Interviewer: The target is a DUF497-containing protein from Alphaproteobacteria: MFLTEFEWDESKRLSNIDKHGIDFEDAIEVFLSPLIVAARSMGDEERHIAVGTAAGHVIAVVYTMRSGRCRVISARKARTNERKAYHAQVLGRHSSGTNGLEQG

The starting nanobody is: QVQLQESGGGLVQPGGSLRLSCAASGLTGSIISMSWYRQAPGKERELVATTNVEKGTIQYADSVKGRFTISRDNAKNTVSLQMNSLKPEDTAVYYCNLFYRNGRWEIQYWGQGTQVTVSS

The two are predicted to dock like this:
């Protein structure tokens, strides 16, 4: 489901690079790695936040599903609480530091 | 820790069959879906087949409909992909994908991949 088709507004892709330093074309790499997802409703709109790794950094990708396609809305560096949740849920016992470096 | 163990890849001739298997272990939550993806050299990873446990639905990529069958053994948390009438264009690394719920989080895991090569 998550790795079918990606789409975005090109002007939003360019503004996201300017604002956050992250290209959507790179951000979608999070979907090729372990990640966590939370839904976040904003009024009548349902958005999902995927927290995962791209280019060695933990990032948050905000997206919606439209007709079976993943529409990327924004991508930014993960907030501290998002990074902590990612490590706890994806790496689990790796919070002690050593077990996740080579095995994860 | 959740782990995915894939097996069943190999080399076959066109028209042949293979059966892939993926077993999930270490689950602390409930399975949302289990899926097979594939990635051929120089191409993006693509969905092949998925079984959505929560919705009770199965979906296939158009390119494999009628040739591939996904099934799940609920007792063993194992998903299988029966691949019949294989073609050279099915050559790829096949990845098991698990999506599961643990508390308020939905978590995605990927298997290590198993190579399928269809060549005369």
């Amino acid at each position: 489901m998550f790795l079918t088709e990606f789409e975005w507004d090109e002007s939003k892709r360019l503004s996201n690079i300017d604002k956050h330093g992250i290209d959507f074309e790179d951000a979608i790499e999070v979907f090729l790695s372990p990640l966590i997802v939370a839904a976040r409703s904003m009024g009548d709109e349902e958005r999902h936040i995927a927290v995962g790794t791209a280019a060695g950094h933990v990032i948050a990708v905000v997206y919606t599903m439209r007709s079976g396609r993943c529409r990327v809305i924004s991508a930014r560096k993960a907030r501290t609480n998002e990074r902590k949740a990612y490590h706890a849920q994806v790496l689990g016992r790796h919070s002690s530091g050593t077990n996740g470096l080579e095995q994860g | 820790q959740v782990q995915l163990q894939e097996s069943g890849g190999g080399l076959v001739q066109p028209g042949g069959s293979l059966r892939l298997s993926c077993a999930a272990s270490g689950l602390t939550g409930s399975i949302i879906s289990m899926s097979w993806y594939r990635q051929a050299p120089g191409k993006e990873r693509e969905l092949v087949a998925t079984t959505n446990v929560e919705k009770g639905t199965i979906q296939y990529a158009d390119s494999v409909k009628g040739r591939f069958t996904i099934s799940r053994d609920n007792a063993k948390n194992t998903v299988s992909l029966q691949m019949n009438s294989l073609k050279p264009e099915d050559t790829a690394v096949y990845y098991c994908n698990l999506f599961y719920r643990n508390g308020r989080w939905e978590i995605q895991y990927w298997g290590q991949g198993t190579q399928v090569t269809v060549s005369s």

All structures and binding outcomes here are computed, not measured.

With each chain numbered sequentially, the first candidate is Tyr100Glu, in the binder's CDR3 loop, where the tyrosine grazes target Gln89. If built, would it beat the starting design?

Designer: Probably not; it is predicted to fall short. Glu100 finds no lasting contact. Binder Ile107 gains packing against target Gln89, but hydrogen bonds from binder Asn102 to target Gln89 and binder Tyr109 to the target's Val90 backbone disappear. The charge may unsettle the loop.

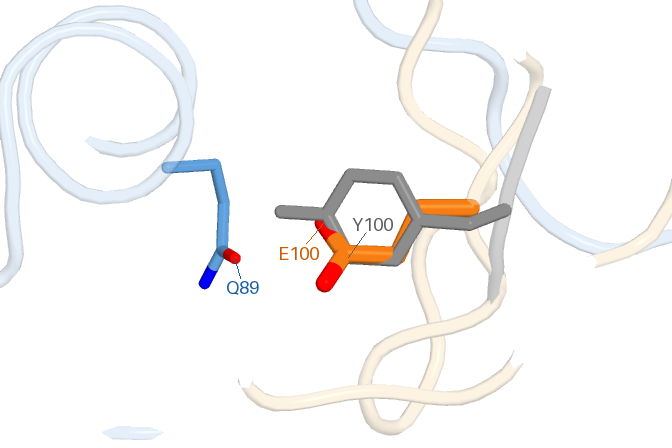
Tyr100Glu is shown near target Gln89, with the old side chain gray, the new one orange and target residues blue. In every panel, a dashed line is a polar contact in that particular model; the text counts only contacts that most of the models share.

Interviewer: In CDR3, Phe99 rests on target Phe2, and Trp105 on target Ile36, Ala38, Ala85 and Gln89. Does Phe99Arg + Trp105Thr tighten or loosen the modelled complex?

Designer: It loosens it greatly, leaving no reliable pose. Removing two aromatic side chains from largely nonpolar surfaces is a plausible cause, though their effects cannot be separated.

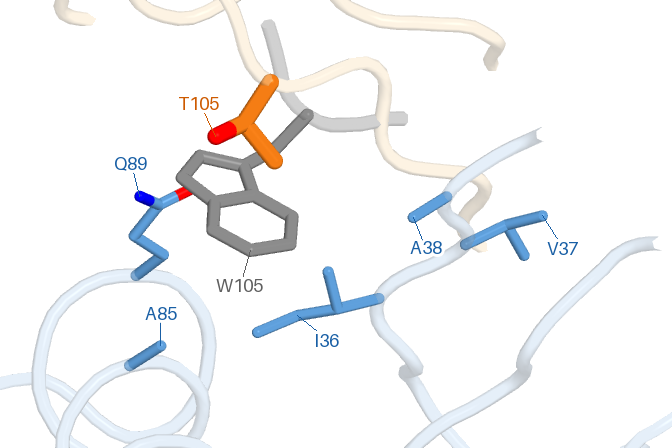
Trp105Thr is shown with target Ile36, Val37, Ala38, Ala85 and Gln89.

Interviewer: Judge Phe99Trp, replacing that same ring on target Phe2. Does predicted binding drop?

Designer: No, it climbs. Trp99 lies against target Met1 and Val37 and hydrogen-bonds to the Met1 backbone. The indole probably helps by offering more surface and an NH donor that phenylalanine lacks. This mutation is carried forward.

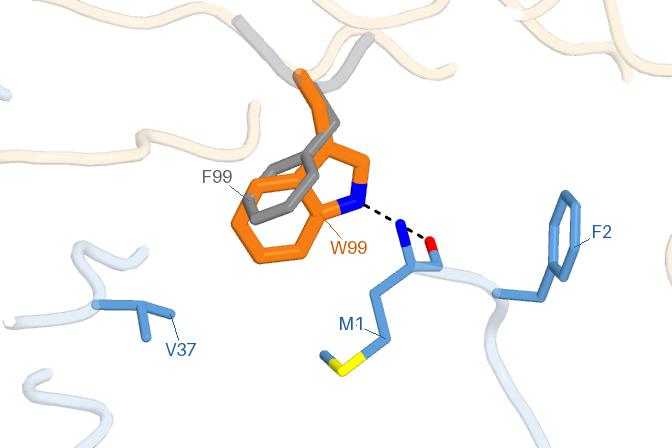
Phe99Trp is shown with target Met1, Phe2 and Val37.

Interviewer: In CDR2, Thr50 touches target Phe2. Should we expect Thr50Phe to improve the binder?

Designer: No, expect no meaningful change. Phe50 touches target Met1 instead, apparently trading one nonpolar contact for another. Threonine stays.

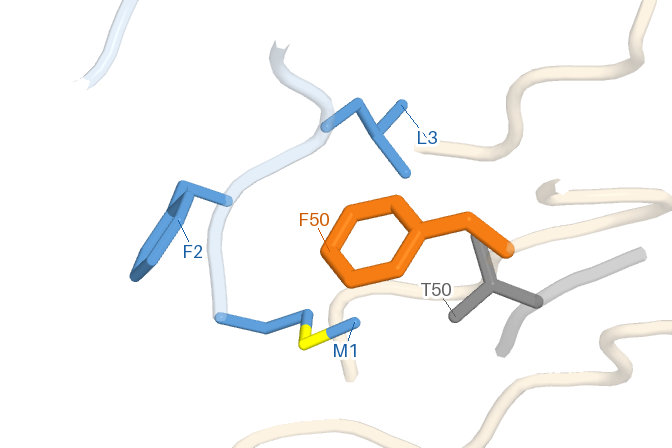
Thr50Phe is shown with target Met1, Phe2 and Leu3.

Interviewer: Back in CDR3, Tyr100 grazes target Gln89, and Glu106 shares a backbone hydrogen bond with target Val37. Would Tyr100Phe + Glu106Asp beat the best design so far?

Designer: Most likely, yes, and both are kept. Asp106 retains the backbone bond, and it and binder Arg101 now meet target Ala39. Phe100 has no persistent target contact. The shorter acid or the loss of the hydroxyl might help the loop settle, but this pair cannot tell us which.

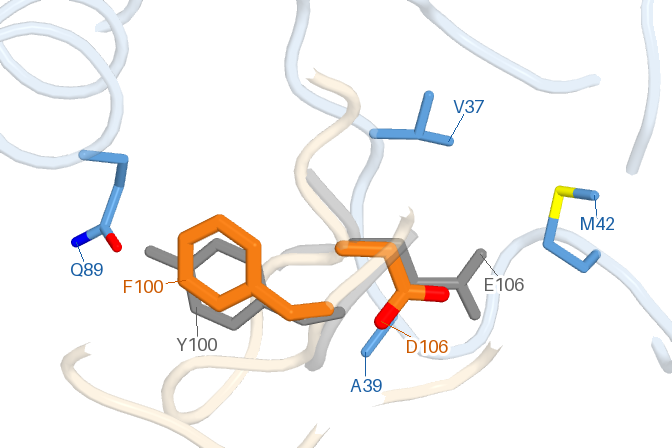
Tyr100Phe + Glu106Asp is shown with target Val37, Ala39, Met42 and Gln89.

Interviewer: CDR3's Arg104 bonds backbone to backbone with target Ala39. Does Arg104Val tighten or loosen the modelled complex?

Designer: It loosens it. The backbone bond survives, so the contacts do not explain the decline.

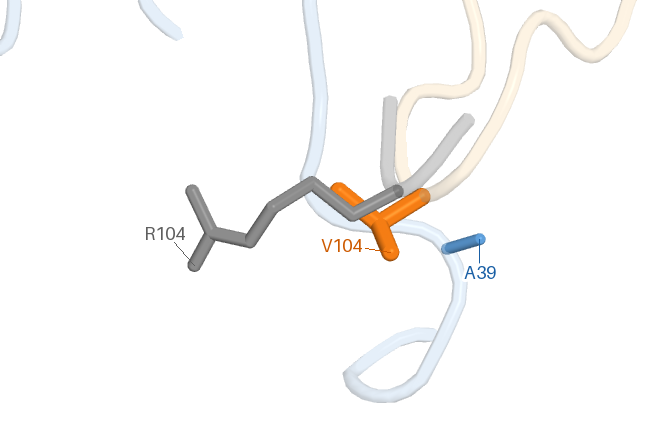
Arg104Val is shown with target Ala39.

Interviewer: Judge Asp106Val, where the aspartate bonds to the target's Val37 backbone and touches its Ala39. Does predicted binding drop?

Designer: Yes, sharply. Val106 keeps the backbone bond, but both it and binder Arg101 lose target Ala39, while binder Gln59 picks up target Phe2. The acidic side chain may support the loop's shape in a way valine cannot.

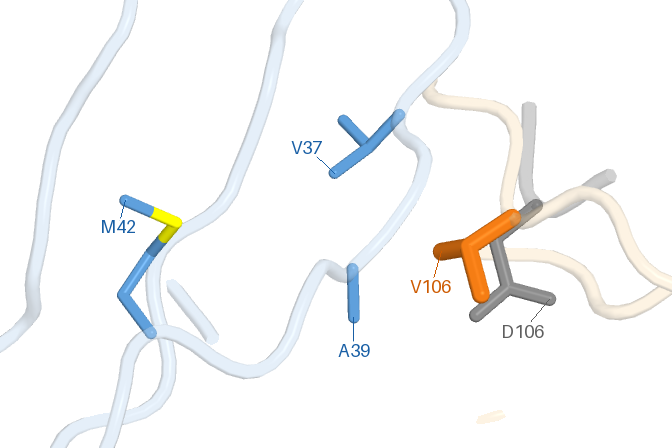
Asp106Val is shown with target Val37, Ala39 and Met42.

Interviewer: Arg104Trp + Asp106Val changes the residues that pair with the target backbone at Ala39 and Val37. Should we expect improvement?

Designer: No, expect a steep decline. Both backbone bonds persist, Trp104 reaches target Arg40, and Val106 touches target Ala39, which binder Arg101 loses. Since Asp106Val alone fares badly, the added packing apparently cannot make up for it.

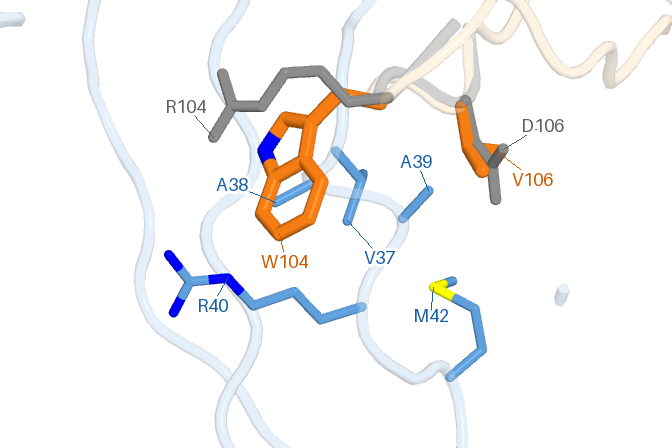
Arg104Trp + Asp106Val is shown with target Val37, Ala38, Ala39, Arg40 and Met42.

Interviewer: In CDR3, Asn102 hydrogen-bonds to target Gln89, while Tyr109 bonds to that residue's backbone and lies against target Pro34 and Val90. Would Asn102Arg + Tyr109Arg beat the best design so far?

Designer: Probably not; it is predicted to fall far short, with no dependable placement on the target. Two long, positive side chains near Gln89 might crowd or repel each other.

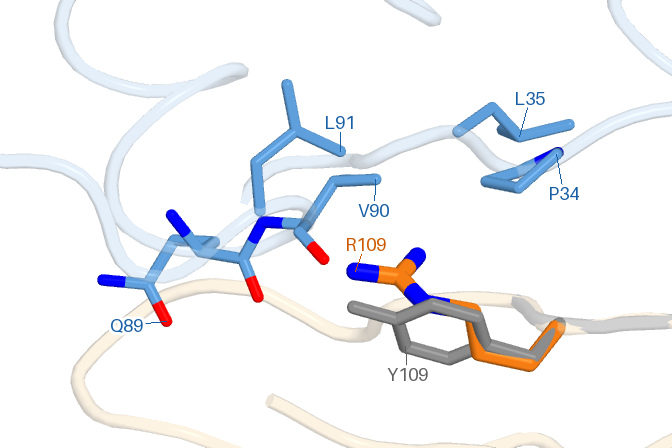
Tyr109Arg, overlaid on the earlier design's pose, is shown with target Pro34, Gln89 and Val90.

Interviewer: Ile107Thr + Tyr109Arg replaces that same tyrosine and a CDR3 isoleucine touching target Ile36 and Gln89. Does the modelled complex tighten or loosen?

Designer: Neither; it is about the same, and the pair is not kept. Thr107 retains only target Ile36, and binder Gln108 loses its packing against target Leu35. Arg109 touches target Pro34 and bonds to the target's Val90 backbone. Arginine therefore seems tolerable here, which casts suspicion on Asn102Arg, or the combination, in the previous candidate.

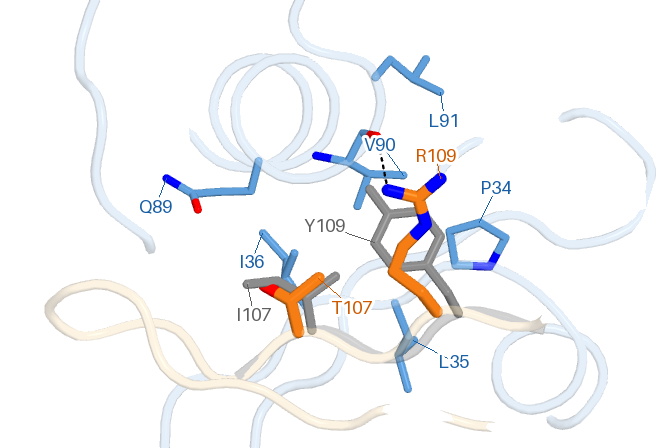
Ile107Thr + Tyr109Arg is shown with target Pro34, Leu35, Ile36, Gln89 and Val90.

Interviewer: Judge Arg104Pro + Trp105Glu. The arginine pairs with the target's Ala39 backbone, and the tryptophan covers target Ile36, Val37, Ala38, Ala85 and Gln89. Does predicted binding drop?

Designer: Yes, severely, and no trustworthy pose emerges. Proline restricts the backbone and removes its NH, while glutamate brings charge to a mostly nonpolar patch. Either could be responsible.

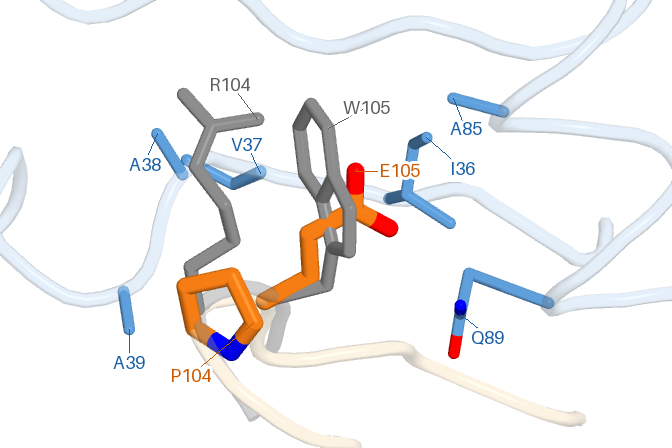
Arg104Pro + Trp105Glu, overlaid on the earlier design's pose, is shown with target Ile36 through Ala39, Ala85 and Gln89.

Interviewer: Asn102Gly + Trp105Phe changes that same tryptophan and the asparagine bonded to target Gln89. Should we expect improvement?

Designer: No, expect a decline. Gly102 only brushes Gln89, and Phe105 covers the old patch except for target Val37. Binder Arg101 and Asp106 lose target Ala39, though binder Thr50 gains target Phe2. The smaller ring, the missing hydrogen bond or glycine's flexibility could each contribute.

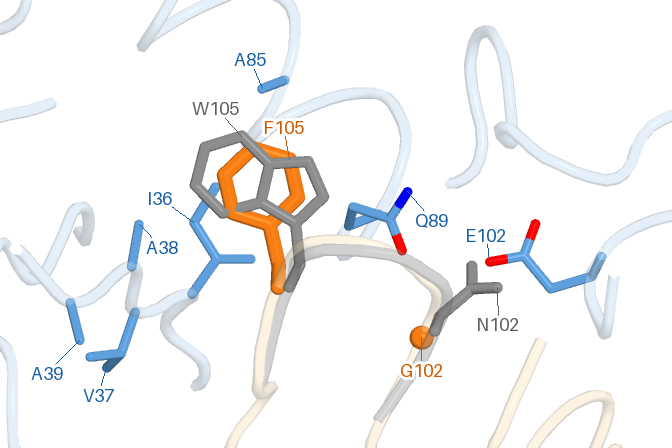
Asn102Gly + Trp105Phe is shown with target Ile36 through Ala39, Ala85 and Gln89.

Interviewer: Binder Arg101 and Asp106 both touch target Ala39, and the aspartate pairs with the target's Val37 backbone. If built, would Arg101Lys + Asp106Leu beat the best design so far?

Designer: Probably not; predicted binding is far weaker and the pose is uncertain. Lysine preserves the positive charge, so losing the acid is the likelier cause, although neither mutation is isolated.

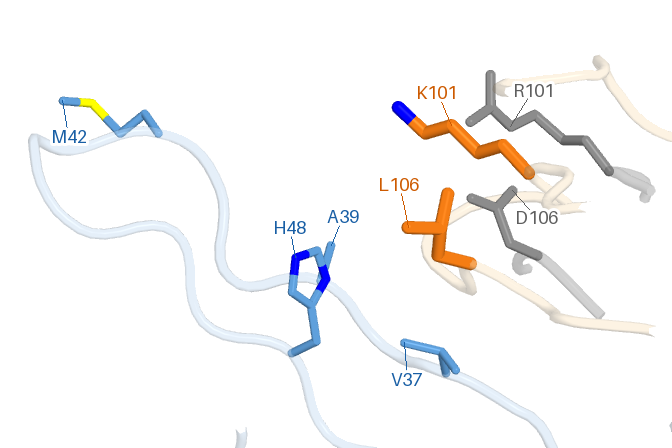
Arg101Lys + Asp106Leu is shown with target Val37, Ala39, Met42 and His48.

Interviewer: Asn102Asp alters the residue hydrogen-bonded to target Gln89. Does it tighten or loosen the modelled complex?

Designer: It loosens it. Asp102 hardly meets Gln89, and binder Arg101 loses target Ala39. Aspartate is similar in size but lacks the amide NH2, suggesting that this position benefits from a neutral hydrogen-bond donor.

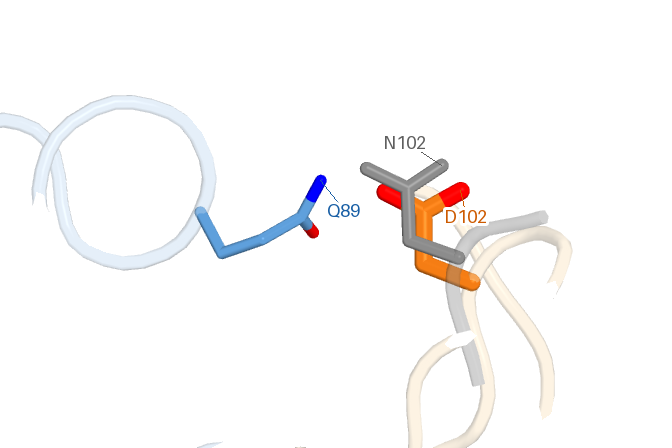
Asn102Asp is shown with target Gln89.

Interviewer: Judge Asp106Thr, at the residue meeting target Val37 and Ala39. Does predicted binding drop?

Designer: Yes, by a lot. The backbone bond to Val37 remains, but neither Thr106 nor binder Arg101 rests on Ala39. Polarity alone seems insufficient to replace the acid.

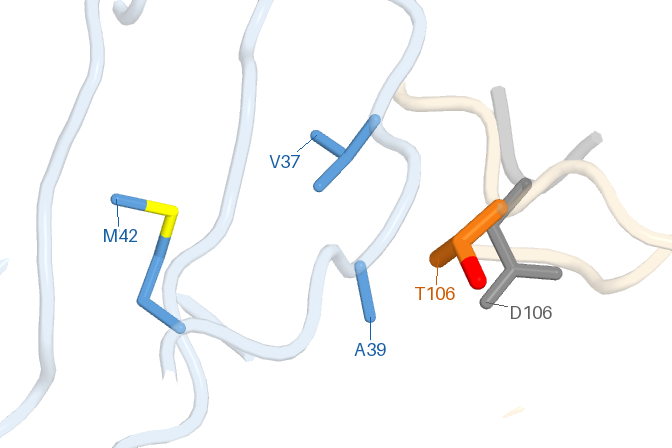
Asp106Thr is shown with target Val37, Ala39 and Met42.

Interviewer: Ile107Val trims the side chain touching target Ile36 and Gln89. Should we expect improvement?

Designer: No, expect little change. Val107 keeps the Ile36 contact and loses Gln89, which suggests the latter matters little at this position. Isoleucine stays.

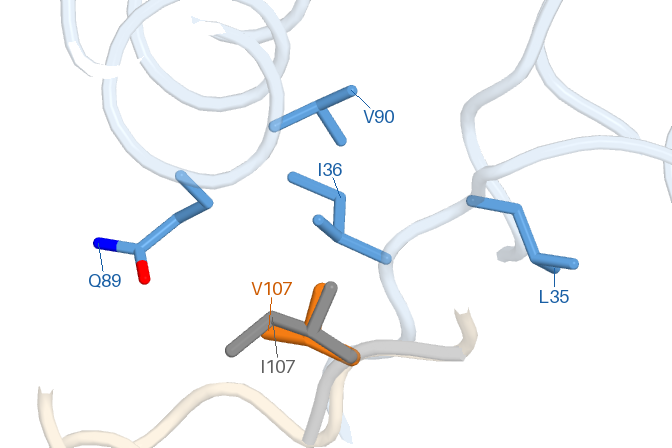
Ile107Val is shown with target Leu35, Ile36, Gln89 and Val90.

Interviewer: Binder Tyr109 lies against target Pro34 and Val90 and bonds to the target's Gln89 backbone. Would Tyr109Leu beat the best design so far?

Designer: Most likely, yes, and it is carried forward. Leu109 keeps only the Pro34 contact, so the contacts do not explain the predicted gain. A smaller nonpolar side chain may simply fit more easily.

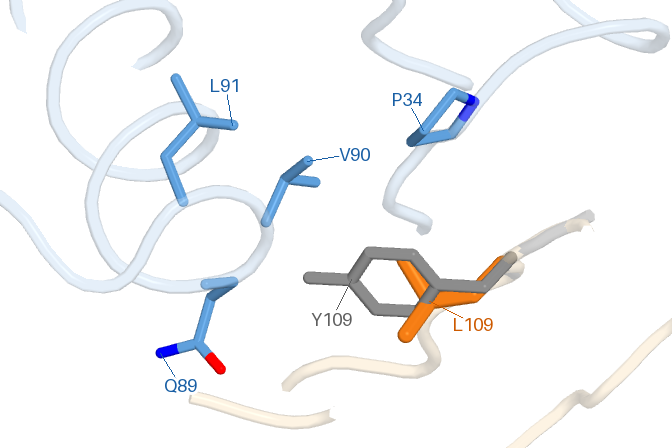
Tyr109Leu is shown with target Pro34, Gln89, Val90 and Leu91.

Interviewer: Asp106Glu restores the original residue where aspartate meets target Val37 and Ala39. Does the modelled complex tighten or loosen?

Designer: Neither appreciably, so aspartate stays. Glu106 keeps both contacts, though binder Arg101 loses Ala39. That loss alone therefore seems unlikely to explain the earlier declines at 106; the missing negative charge fits better. It also hints that Tyr100Phe drove the earlier paired gain, although the surrounding sequence has since changed.

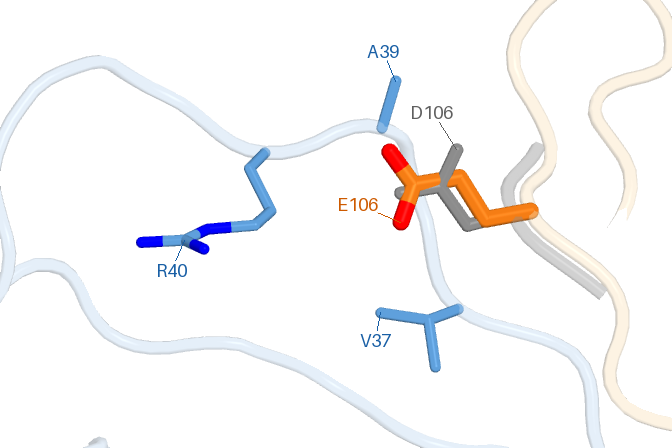
Asp106Glu is shown with target Val37, Ala39 and Arg40.

Interviewer: Which design is best overall?

Designer: Phe99Trp + Tyr100Phe + Glu106Asp + Tyr109Leu, which has a confidently modelled interface and is predicted to bind far better than the start: QVQLQESGGGLVQPGGSLRLSCAASGLTGSIISMSWYRQAPGKERELVATTNVEKGTIQYADSVKGRFTISRDNAKNTVSLQMNSLKPEDTAVYYCNLWFRNGRWDIQLWGQGTQVTVSS

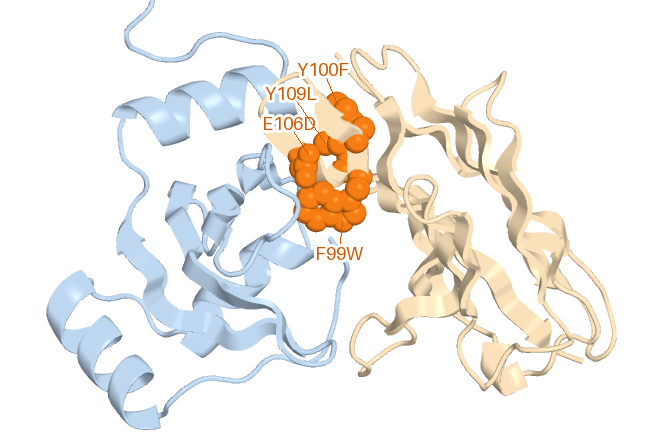
The final complex is shown with the target pale blue, the binder pale orange and the side chains that differ from the start as orange spheres.

Interviewer: What does this target want from a binder?

Designer: The predictions favor a CDR3 running alongside the target's strand, with binder positions 104, 106 and 108 bonding backbone to backbone with target Ala39, Val37 and Leu35. Side chains still matter there: arginine does better than valine at 104, and either acid suits 106.

They also favor tryptophan at 99, against target Met1 and Val37, and at 105, spanning the target's strand and helix. Around these they favor phenylalanine at 100, asparagine at 102 for target Gln89, and leucine at 109 for target Pro34, while 107 tolerates a smaller side chain. Binder framework residues Tyr37, Arg45 and Trp110 cover target Leu3 and Phe31 through Ser33, though no candidate varies them.

The predictions argue against acids at 100 or 102, against removing the acid at 106, and against replacing Trp105, although that residue only changes alongside other mutations.